Interviewer: This site on the phage head closure protein from Bittarella massiliensis mixes greasy side chains with exposed backbone, an arginine and a histidine. How does a minibinder cover the nonpolar parts while satisfying the polar ones?

The target sequence is: MKIFDLRTTSPPGEVPVEELADTPAAVLRYKERMVGLTRQELAMQENINISHVLRCPLCTGVTTAQVAVMADGSQHNIRKVQTVDGPGLHEMDLTLERVARPYELR

The starting binder is: SVPVEEFVRLLVEQAVTPDPKGGFVVFEKMIRTQIRYYVKENPQYTFDEVLRLVKKGVKEYIKANQ

Predicted starting complex, target first:
């Protein structure tokens, strides 16, 4: 899974366009997590339609302003980043929501 | 918390990814994040000591997986 920043371009006299940055900000290994009832309830309160919940090694600089691109090419907004303490490596849970209209990628 | 040798092994496996163009990509931000937490939990080590062990582990992992 690749994490991209968004960049905004605004050609003169045109509507601003958001697109993925040229290079990923991070590349993360992950495990799929089941969406439990508590997480689903909290997402509903925040108007988030969860596409994935992924558990990843903790990495600074992963934020809700970024876009996750999965191996199948699907794009997902990062809606939540939650730190998870573990006995080995520290981890984080990413709550993803599918992007309705994919961003352009160079 | 885990022994430093096991921590290094786990971290290297997560932080080193094969590059489709050949070679490996090493995620330094993730490495530094994990070491910071480990040293906080294991104050007998310094950040630089653990970083040196991780860098050695990365080199050995890449050599073993080429």
């Amino acid at each position: 899974m690749k994490i991209f920043d968004l960049r905004t371009t605004s050609p003169p006299g045109e509507v601003p366009v958001e697109e993925l940055a040229d290079t990923p900000a991070a590349v993360l290994r992950y495990k799929e997590r089941m969406v439990g009832l508590t997480r689903q309830e909290l997402a509903m309160q925040e108007n988030i339609n969860i596409s994935h919940v992924l558990r990843c090694p903790l990495c600074t600089g992963v934020t809700t302003a970024q876009v996750a691109v999965m191996a199948d090419g699907s794009q997902h907004n990062i809606r939540k980043v939650q730190t998870v303490d573990g006995p080995g490596l520290h981890e984080m849970d990413l709550t993803l929501e599918r992007v309705a209209r994919p961003y352009e990628l160079r | 918390s885990v022994p430093v040798e096991e921590f290094v092994r786990l971290l290297v496996e997560q932080a080193v990814t094969p590059d489709p163009k050949g070679g490996f990509v090493v995620f330094e931000k993730m490495i530094r994040t994990q070491i910071r937490y480990y040293v906080k939990e294991n104050p007998q080590y310094t950040f630089d000591e653990v970083l040196r062990l991780v860098k050695k582990g990365v080199k050995e992992y890449i050599k073993a997986n080429q």

Designer: Every structure and binding effect here is computed, not measured. Initially, the binder's first helix sets Phe7, Leu10, Leu11 and Gln14 against target Leu89. Its second helix runs along target Pro57 to Thr60 and His90, while binder Glu13 and Val16 hydrogen-bond through their backbones to target Arg29.

Interviewer: The first candidate mutates the binder with Val2→Ile and Tyr37→His. What happens?

Designer: The score is essentially unchanged, so the starting design remains the current lead. His37 lies against target Leu58 and His90 as tyrosine does, and position 2 still only grazes the target.

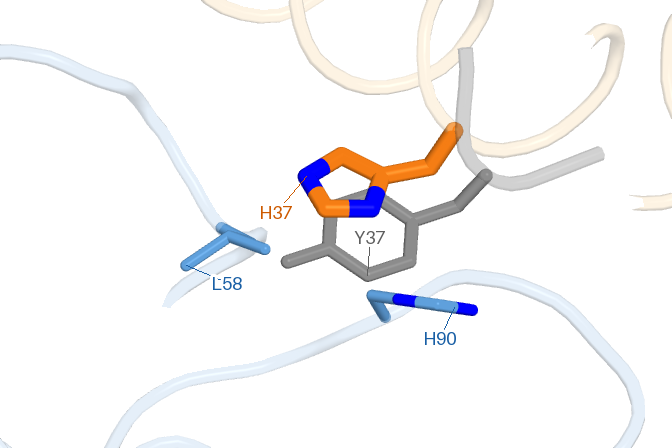
Tyr37→His beside target Leu58 and His90, with the old side chain gray, the new one orange and the target blue. Dashes in these pictures mark polar contacts in a single prediction; the description keeps to bonds found in a majority of the models.

Interviewer: And Tyr37→His alone?

Designer: Again a tie. The smaller ring keeps the same partners, suggesting that tyrosine's hydroxyl is dispensable. Hydrogen bonds appear elsewhere, including binder Lys29 to the backbone of target Ala25, without a predicted gain.

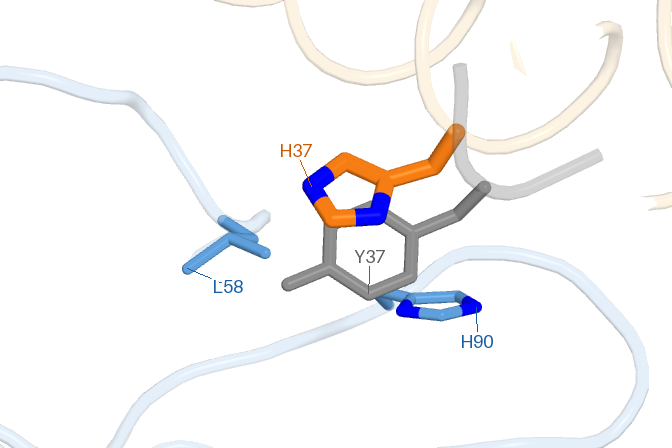
Tyr37→His with target Leu58 and His90.

Interviewer: What about Phe7→Ser, Lys29→Gln and Glu41→Ala?

Designer: That is a predicted loss, with no reliable placement on the target. In the current lead, Phe7 covers target Leu89 and Glu41 hydrogen-bonds to target His90, while Lys29 is peripheral. Losing the ring or the carboxylate could explain it.

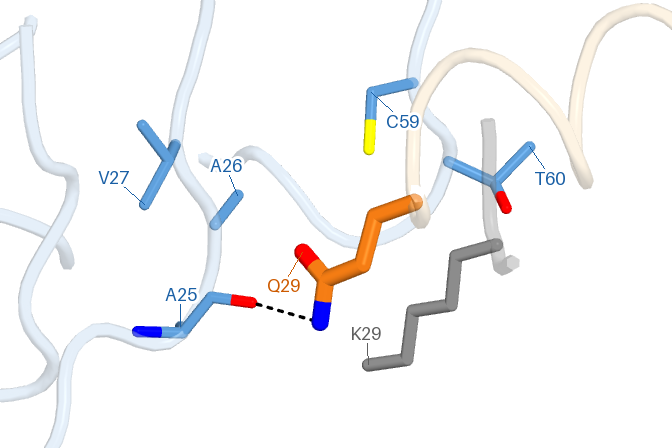
Lys29→Gln near target Ala25, Val27, Cys59 and Thr60.

Interviewer: Glu13→Asp, Val16→Ser and Tyr37→Val?

Designer: Inferior by the score, and the complex becomes uncertain. Positions 13 and 16 meet target Arg29 through backbone atoms, so the new side chains might disturb the local fold. Valine, short and branched, may also suit the helix at 37 poorly.

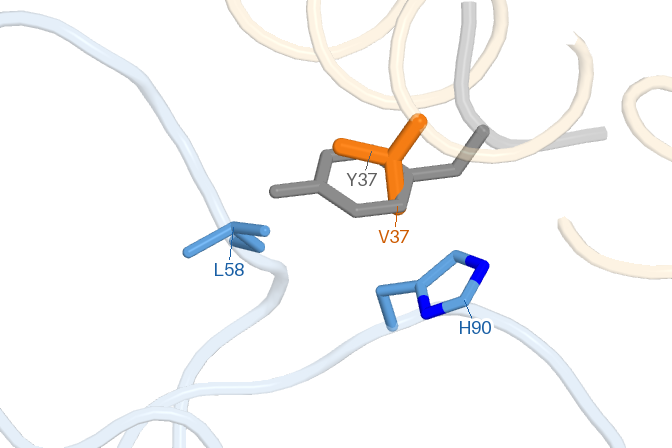
Tyr37→Val beside target Leu58 and His90.

Interviewer: How do Phe27→Gln and Met30→Gln fare?

Designer: They bring a predicted loss and leave the binding mode unresolved. Binder Phe27 normally contacts target Val27, and Met30 rests on target Pro57 and Cys59. Polar amides are probably poor substitutes on this nonpolar surface.

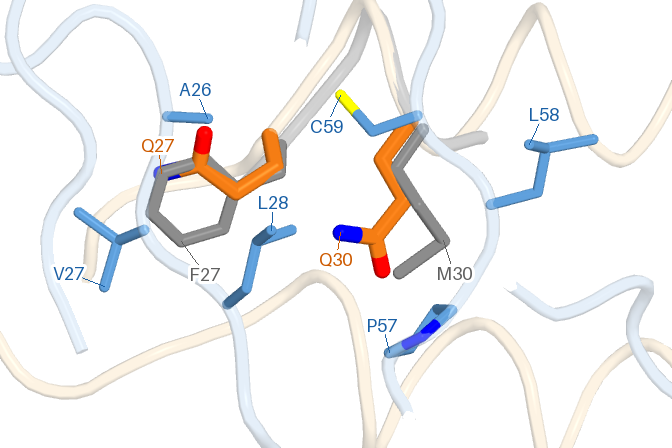
Met30→Gln and Phe27→Gln near target Val27, Leu28, Pro57 and Cys59.

Interviewer: Then Thr17→Ser with Met30→Tyr?

Designer: This candidate is also inferior by the score, without a trustworthy complex. Thr17 only brushes target Arg29, so I suspect position 30, where a rigid ring may not fit as flexible methionine does. The pair cannot prove that.

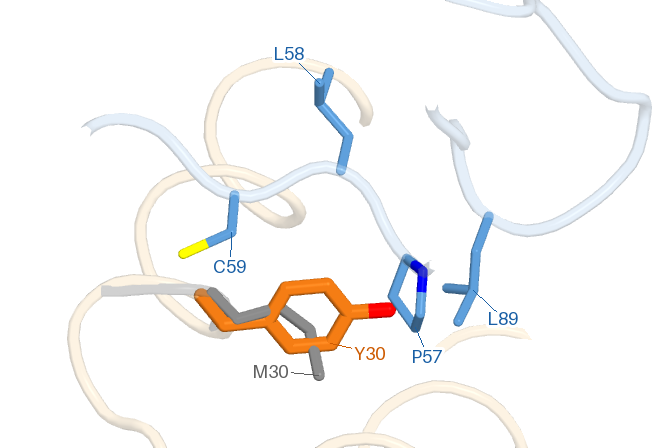
Met30→Tyr laid onto the earlier design's pose, near target Pro57, Leu58, Cys59 and Leu89.

Interviewer: What does Tyr37→Leu do?

Designer: It scores level with the current lead, still the starting design. Leucine retains the contacts with target Leu58 and His90, so an aromatic ring appears unnecessary there.

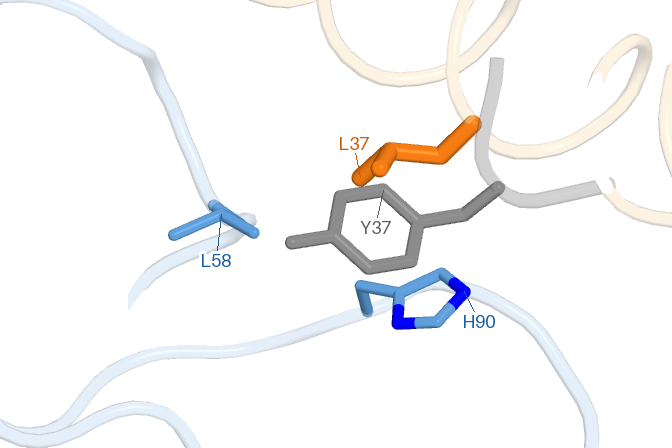
Tyr37→Leu against target Leu58 and His90.

Interviewer: Pro20→Glu and Val25→Tyr?

Designer: A predicted gain, and this becomes the current lead. Binder Val25 has no consistent target contact, but the longer tyrosine reaches target Val27, which binder Thr17 now meets too. Position 20 makes no lasting contact either way. Added nonpolar coverage is the likely reason, although the mutations are not separated.

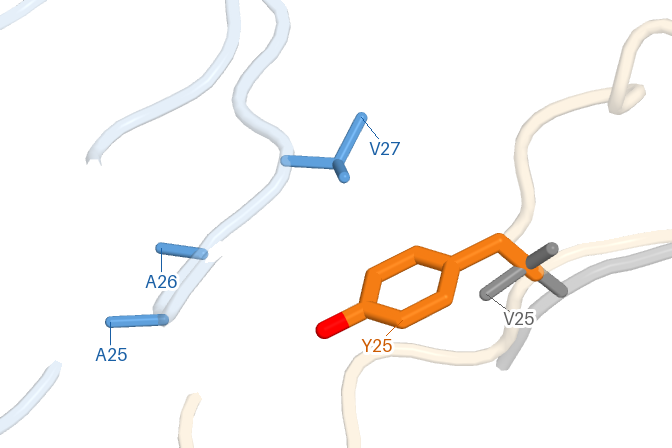
Val25→Tyr near target Ala25, Ala26 and Val27.

Interviewer: On that background, what about Leu11→Tyr, Lys29→Arg and Thr33→Tyr?

Designer: The predicted loss is large, and no dependable arrangement emerges. Thr33 fits against target Leu58 and Cys59 while hydrogen-bonding to the backbone of target Thr60. Tyrosine could break that bond and crowd the site, and another at 11 could crowd target Leu89.

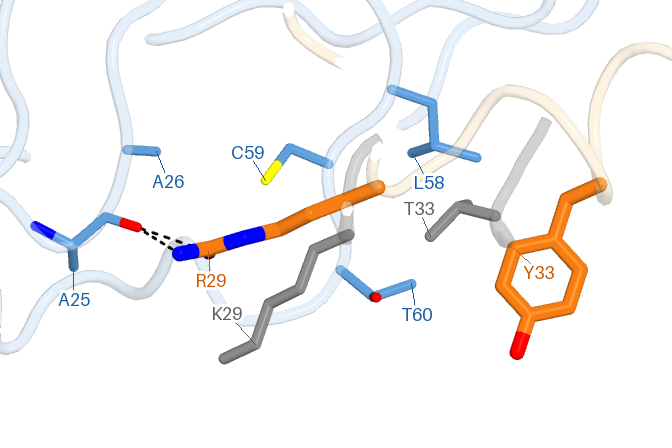
Thr33→Tyr and Lys29→Arg near target Ala25, Leu58, Cys59 and Thr60.

Interviewer: Gln14→Met, Phe27→Gln and Gln34→Thr?

Designer: Far inferior by the score, with the docking uncertain. All these positions engage the target in the current lead: Gln14 at Arg29, Pro57 and Leu89, Phe27 at Ala26, Leu28 and Cys59, and Gln34 through hydrogen bonds to the backbone of Leu58 and His90. Blame cannot be divided among them.

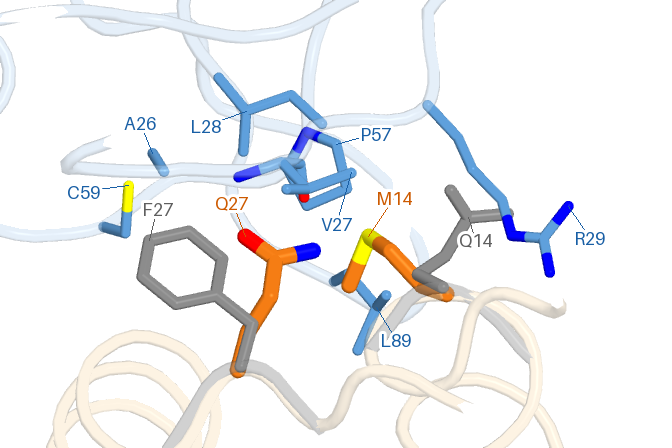
Gln14→Met and Phe27→Gln laid onto the earlier design's pose, near target Ala26, Leu28, Arg29, Pro57 and Leu89.

Interviewer: And Val2→Met, Gln14→Tyr and Phe27→Tyr?

Designer: A predicted loss, again without a credible placement. Binder Val2 touches target Gly88 in the current lead, and each replacement is larger than the original. Crowding is possible, as is a cost for burying new hydroxyls.

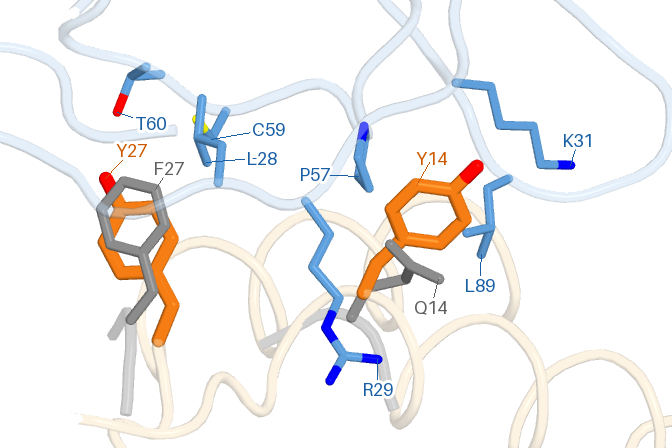
Gln14→Tyr and Phe27→Tyr near target Leu28, Arg29, Pro57, Cys59 and Leu89.

Interviewer: Leu11→Val by itself?

Designer: The score hardly moves, and the current lead stays. Valine still reaches target Leu89, so a smaller hydrophobic group seems sufficient.

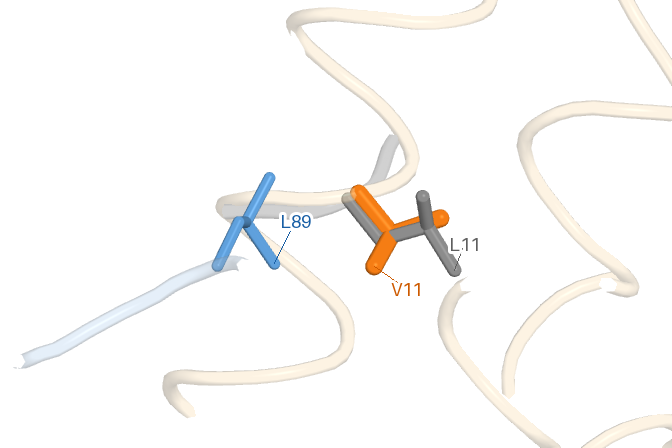
Leu11→Val beside target Leu89.

Interviewer: Val2→Ile with Gln34→Asp?

Designer: Here the predicted loss is large, and the complex is poorly defined. Isoleucine at 2 is tolerated in an earlier candidate, which points toward position 34. Aspartate is shorter than glutamine, cannot donate its hydrogen bonds, and would put a charge beside target Leu89.

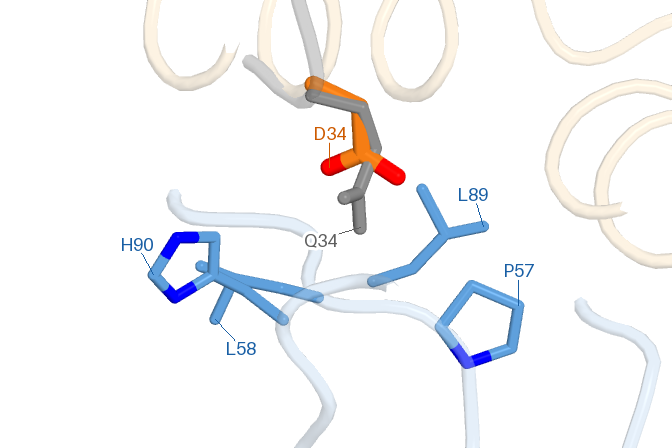
Gln34→Asp near target Pro57, Leu58, Leu89 and His90.

Interviewer: What if the only mutation is Gln34→Asn?

Designer: It too is far inferior by the score, with no convincing bound structure. Asparagine keeps the amide but is a methylene shorter. I infer that the amide needs glutamine's reach to meet the target backbone at Leu58 and His90, which also fits the aspartate and threonine results.

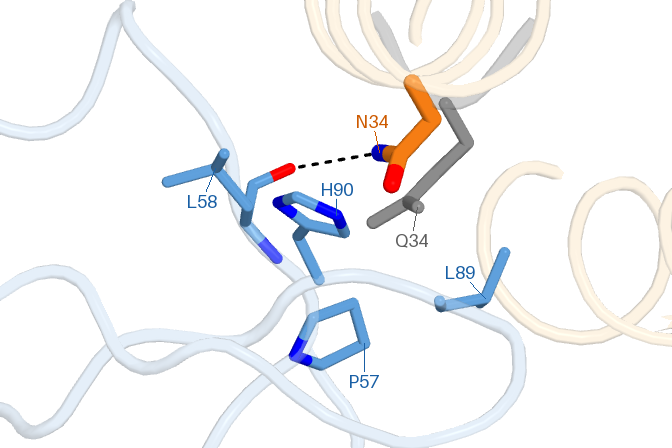
Gln34→Asn near target Pro57, Leu58, Leu89 and His90.

Interviewer: Thr17→Ile, Lys29→Asn and Tyr37→His?

Designer: This candidate is superior by the score and takes over as the current lead, carrying all three mutations forward. Thr17 contacts only target Val27, whereas isoleucine spans target Val27, Leu28 and Arg29. Asn29 stays marginal and His37 keeps tyrosine's partners, so the wider hydrophobic contact is a plausible, though unisolated, cause.

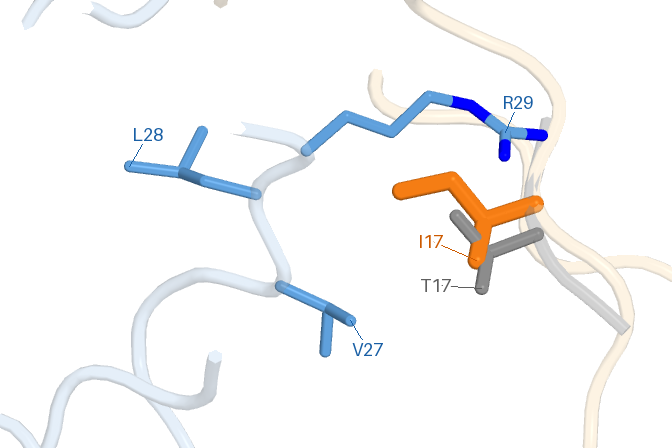
Thr17→Ile along target Val27, Leu28 and Arg29.

Interviewer: What does Phe27→Met do there?

Designer: It gives a large predicted gain and becomes the current lead. Phenylalanine touches target Ala26, Leu28 and Cys59, while methionine settles on target Ala26 and Val27. Binder Tyr25 also picks up target Lys2 and Pro24. A flexible, nonpolar chain may let this region seat better. Glutamine is flexible too, but polar, and tyrosine keeps the rigid ring.

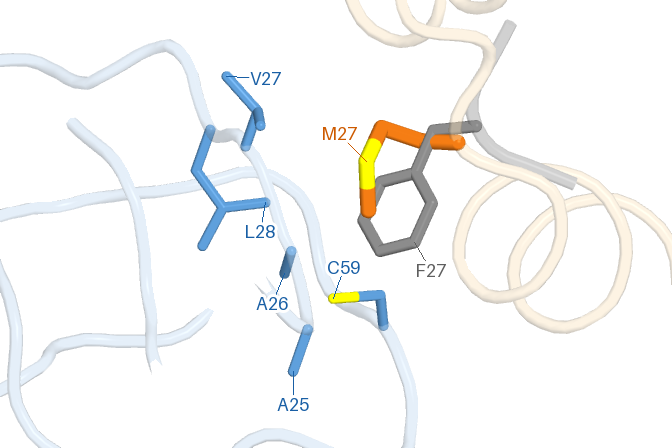
Phe27→Met near target Ala26, Val27, Leu28 and Cys59.

Interviewer: Ile17→Val, Met30→Ser and Tyr61→Leu?

Designer: A large predicted loss follows. Val17 retains only target Arg29. Ser30 hydrogen-bonds to the backbone of target Leu58 but gives up methionine's contacts with target Pro57 and Cys59, and position 61 loses its faint touch on Arg29. Binder Leu10 also leaves target Leu89. New polar contacts apparently cannot repay the lost nonpolar coverage.

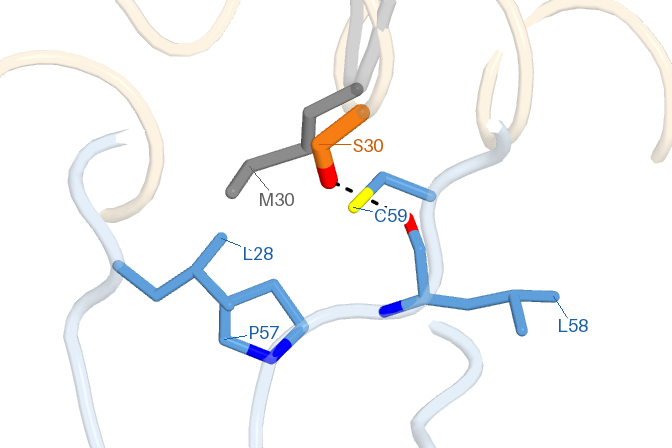
Met30→Ser near target Leu28, Pro57, Leu58 and Cys59.

Interviewer: Gln14→Phe with Thr33→Pro?

Designer: That is inferior by the score. Phe14 keeps target Pro57 and Leu89 and adds Arg29. Pro33 touches target Thr60 but loses threonine's hydrogen bond and its contacts with target Leu58 and Cys59, and binder Met30 slips off Cys59. Proline may distort the helix, and new hydrogen bonds from binder Asn29 do not rescue the candidate.

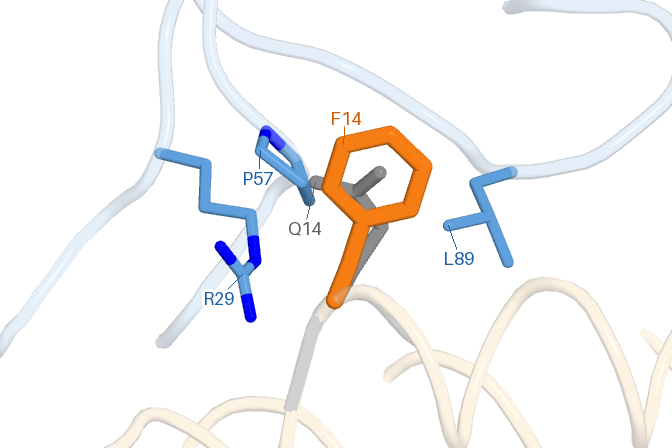
Gln14→Phe beside target Arg29, Pro57 and Leu89.

Interviewer: Which design is best overall?

Designer: The one completed by Phe27→Met, which also carries Thr17→Ile, Pro20→Glu, Val25→Tyr, Lys29→Asn and Tyr37→His. It is far superior to the start by the score. Its confidently modelled interface includes a salt bridge from binder Glu20 to target Lys2 and a hydrogen bond from binder Asn29 to the backbone of target Thr60.

Its sequence is: SVPVEEFVRLLVEQAVIPDEKGGFYVMENMIRTQIRHYVKENPQYTFDEVLRLVKKGVKEYIKANQ

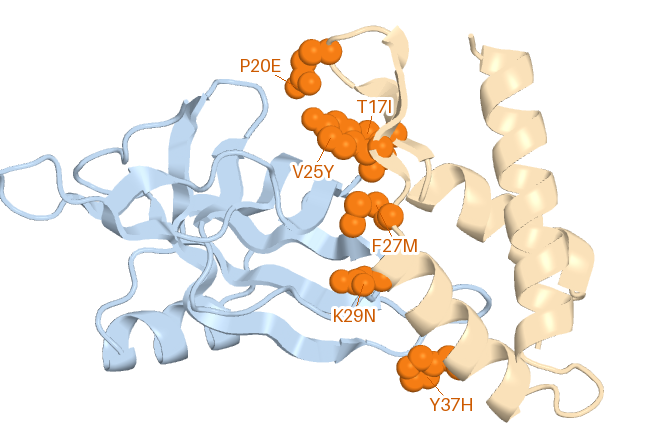
The final complex, with the target pale blue, the binder pale orange and the side chains that differ from the start as orange spheres.

Interviewer: So what does this target want from a binder?

Designer: The predictions favor nonpolar coverage around precisely placed hydrogen bonds. Binder Ile17, Tyr25 and flexible Met27 cover the target strand around Val27, Met30 covers target Pro57 and Cys59, and hydrophobic residues at 7 and 10 meet target Leu89. They favor keeping Gln34 and Thr33 for the target backbone, Glu41 for target His90, and the backbone contacts of binder 13 and 16 with target Arg29.

There is latitude at binder 37, which accepts tyrosine, histidine or leucine, and at 11, which accepts valine. The clearest thing to avoid is shortening Gln34. On the weaker evidence of combined mutations, also avoid polar groups at 27 and 30, aromatic rings at 14, 30 and 33, and proline at 33.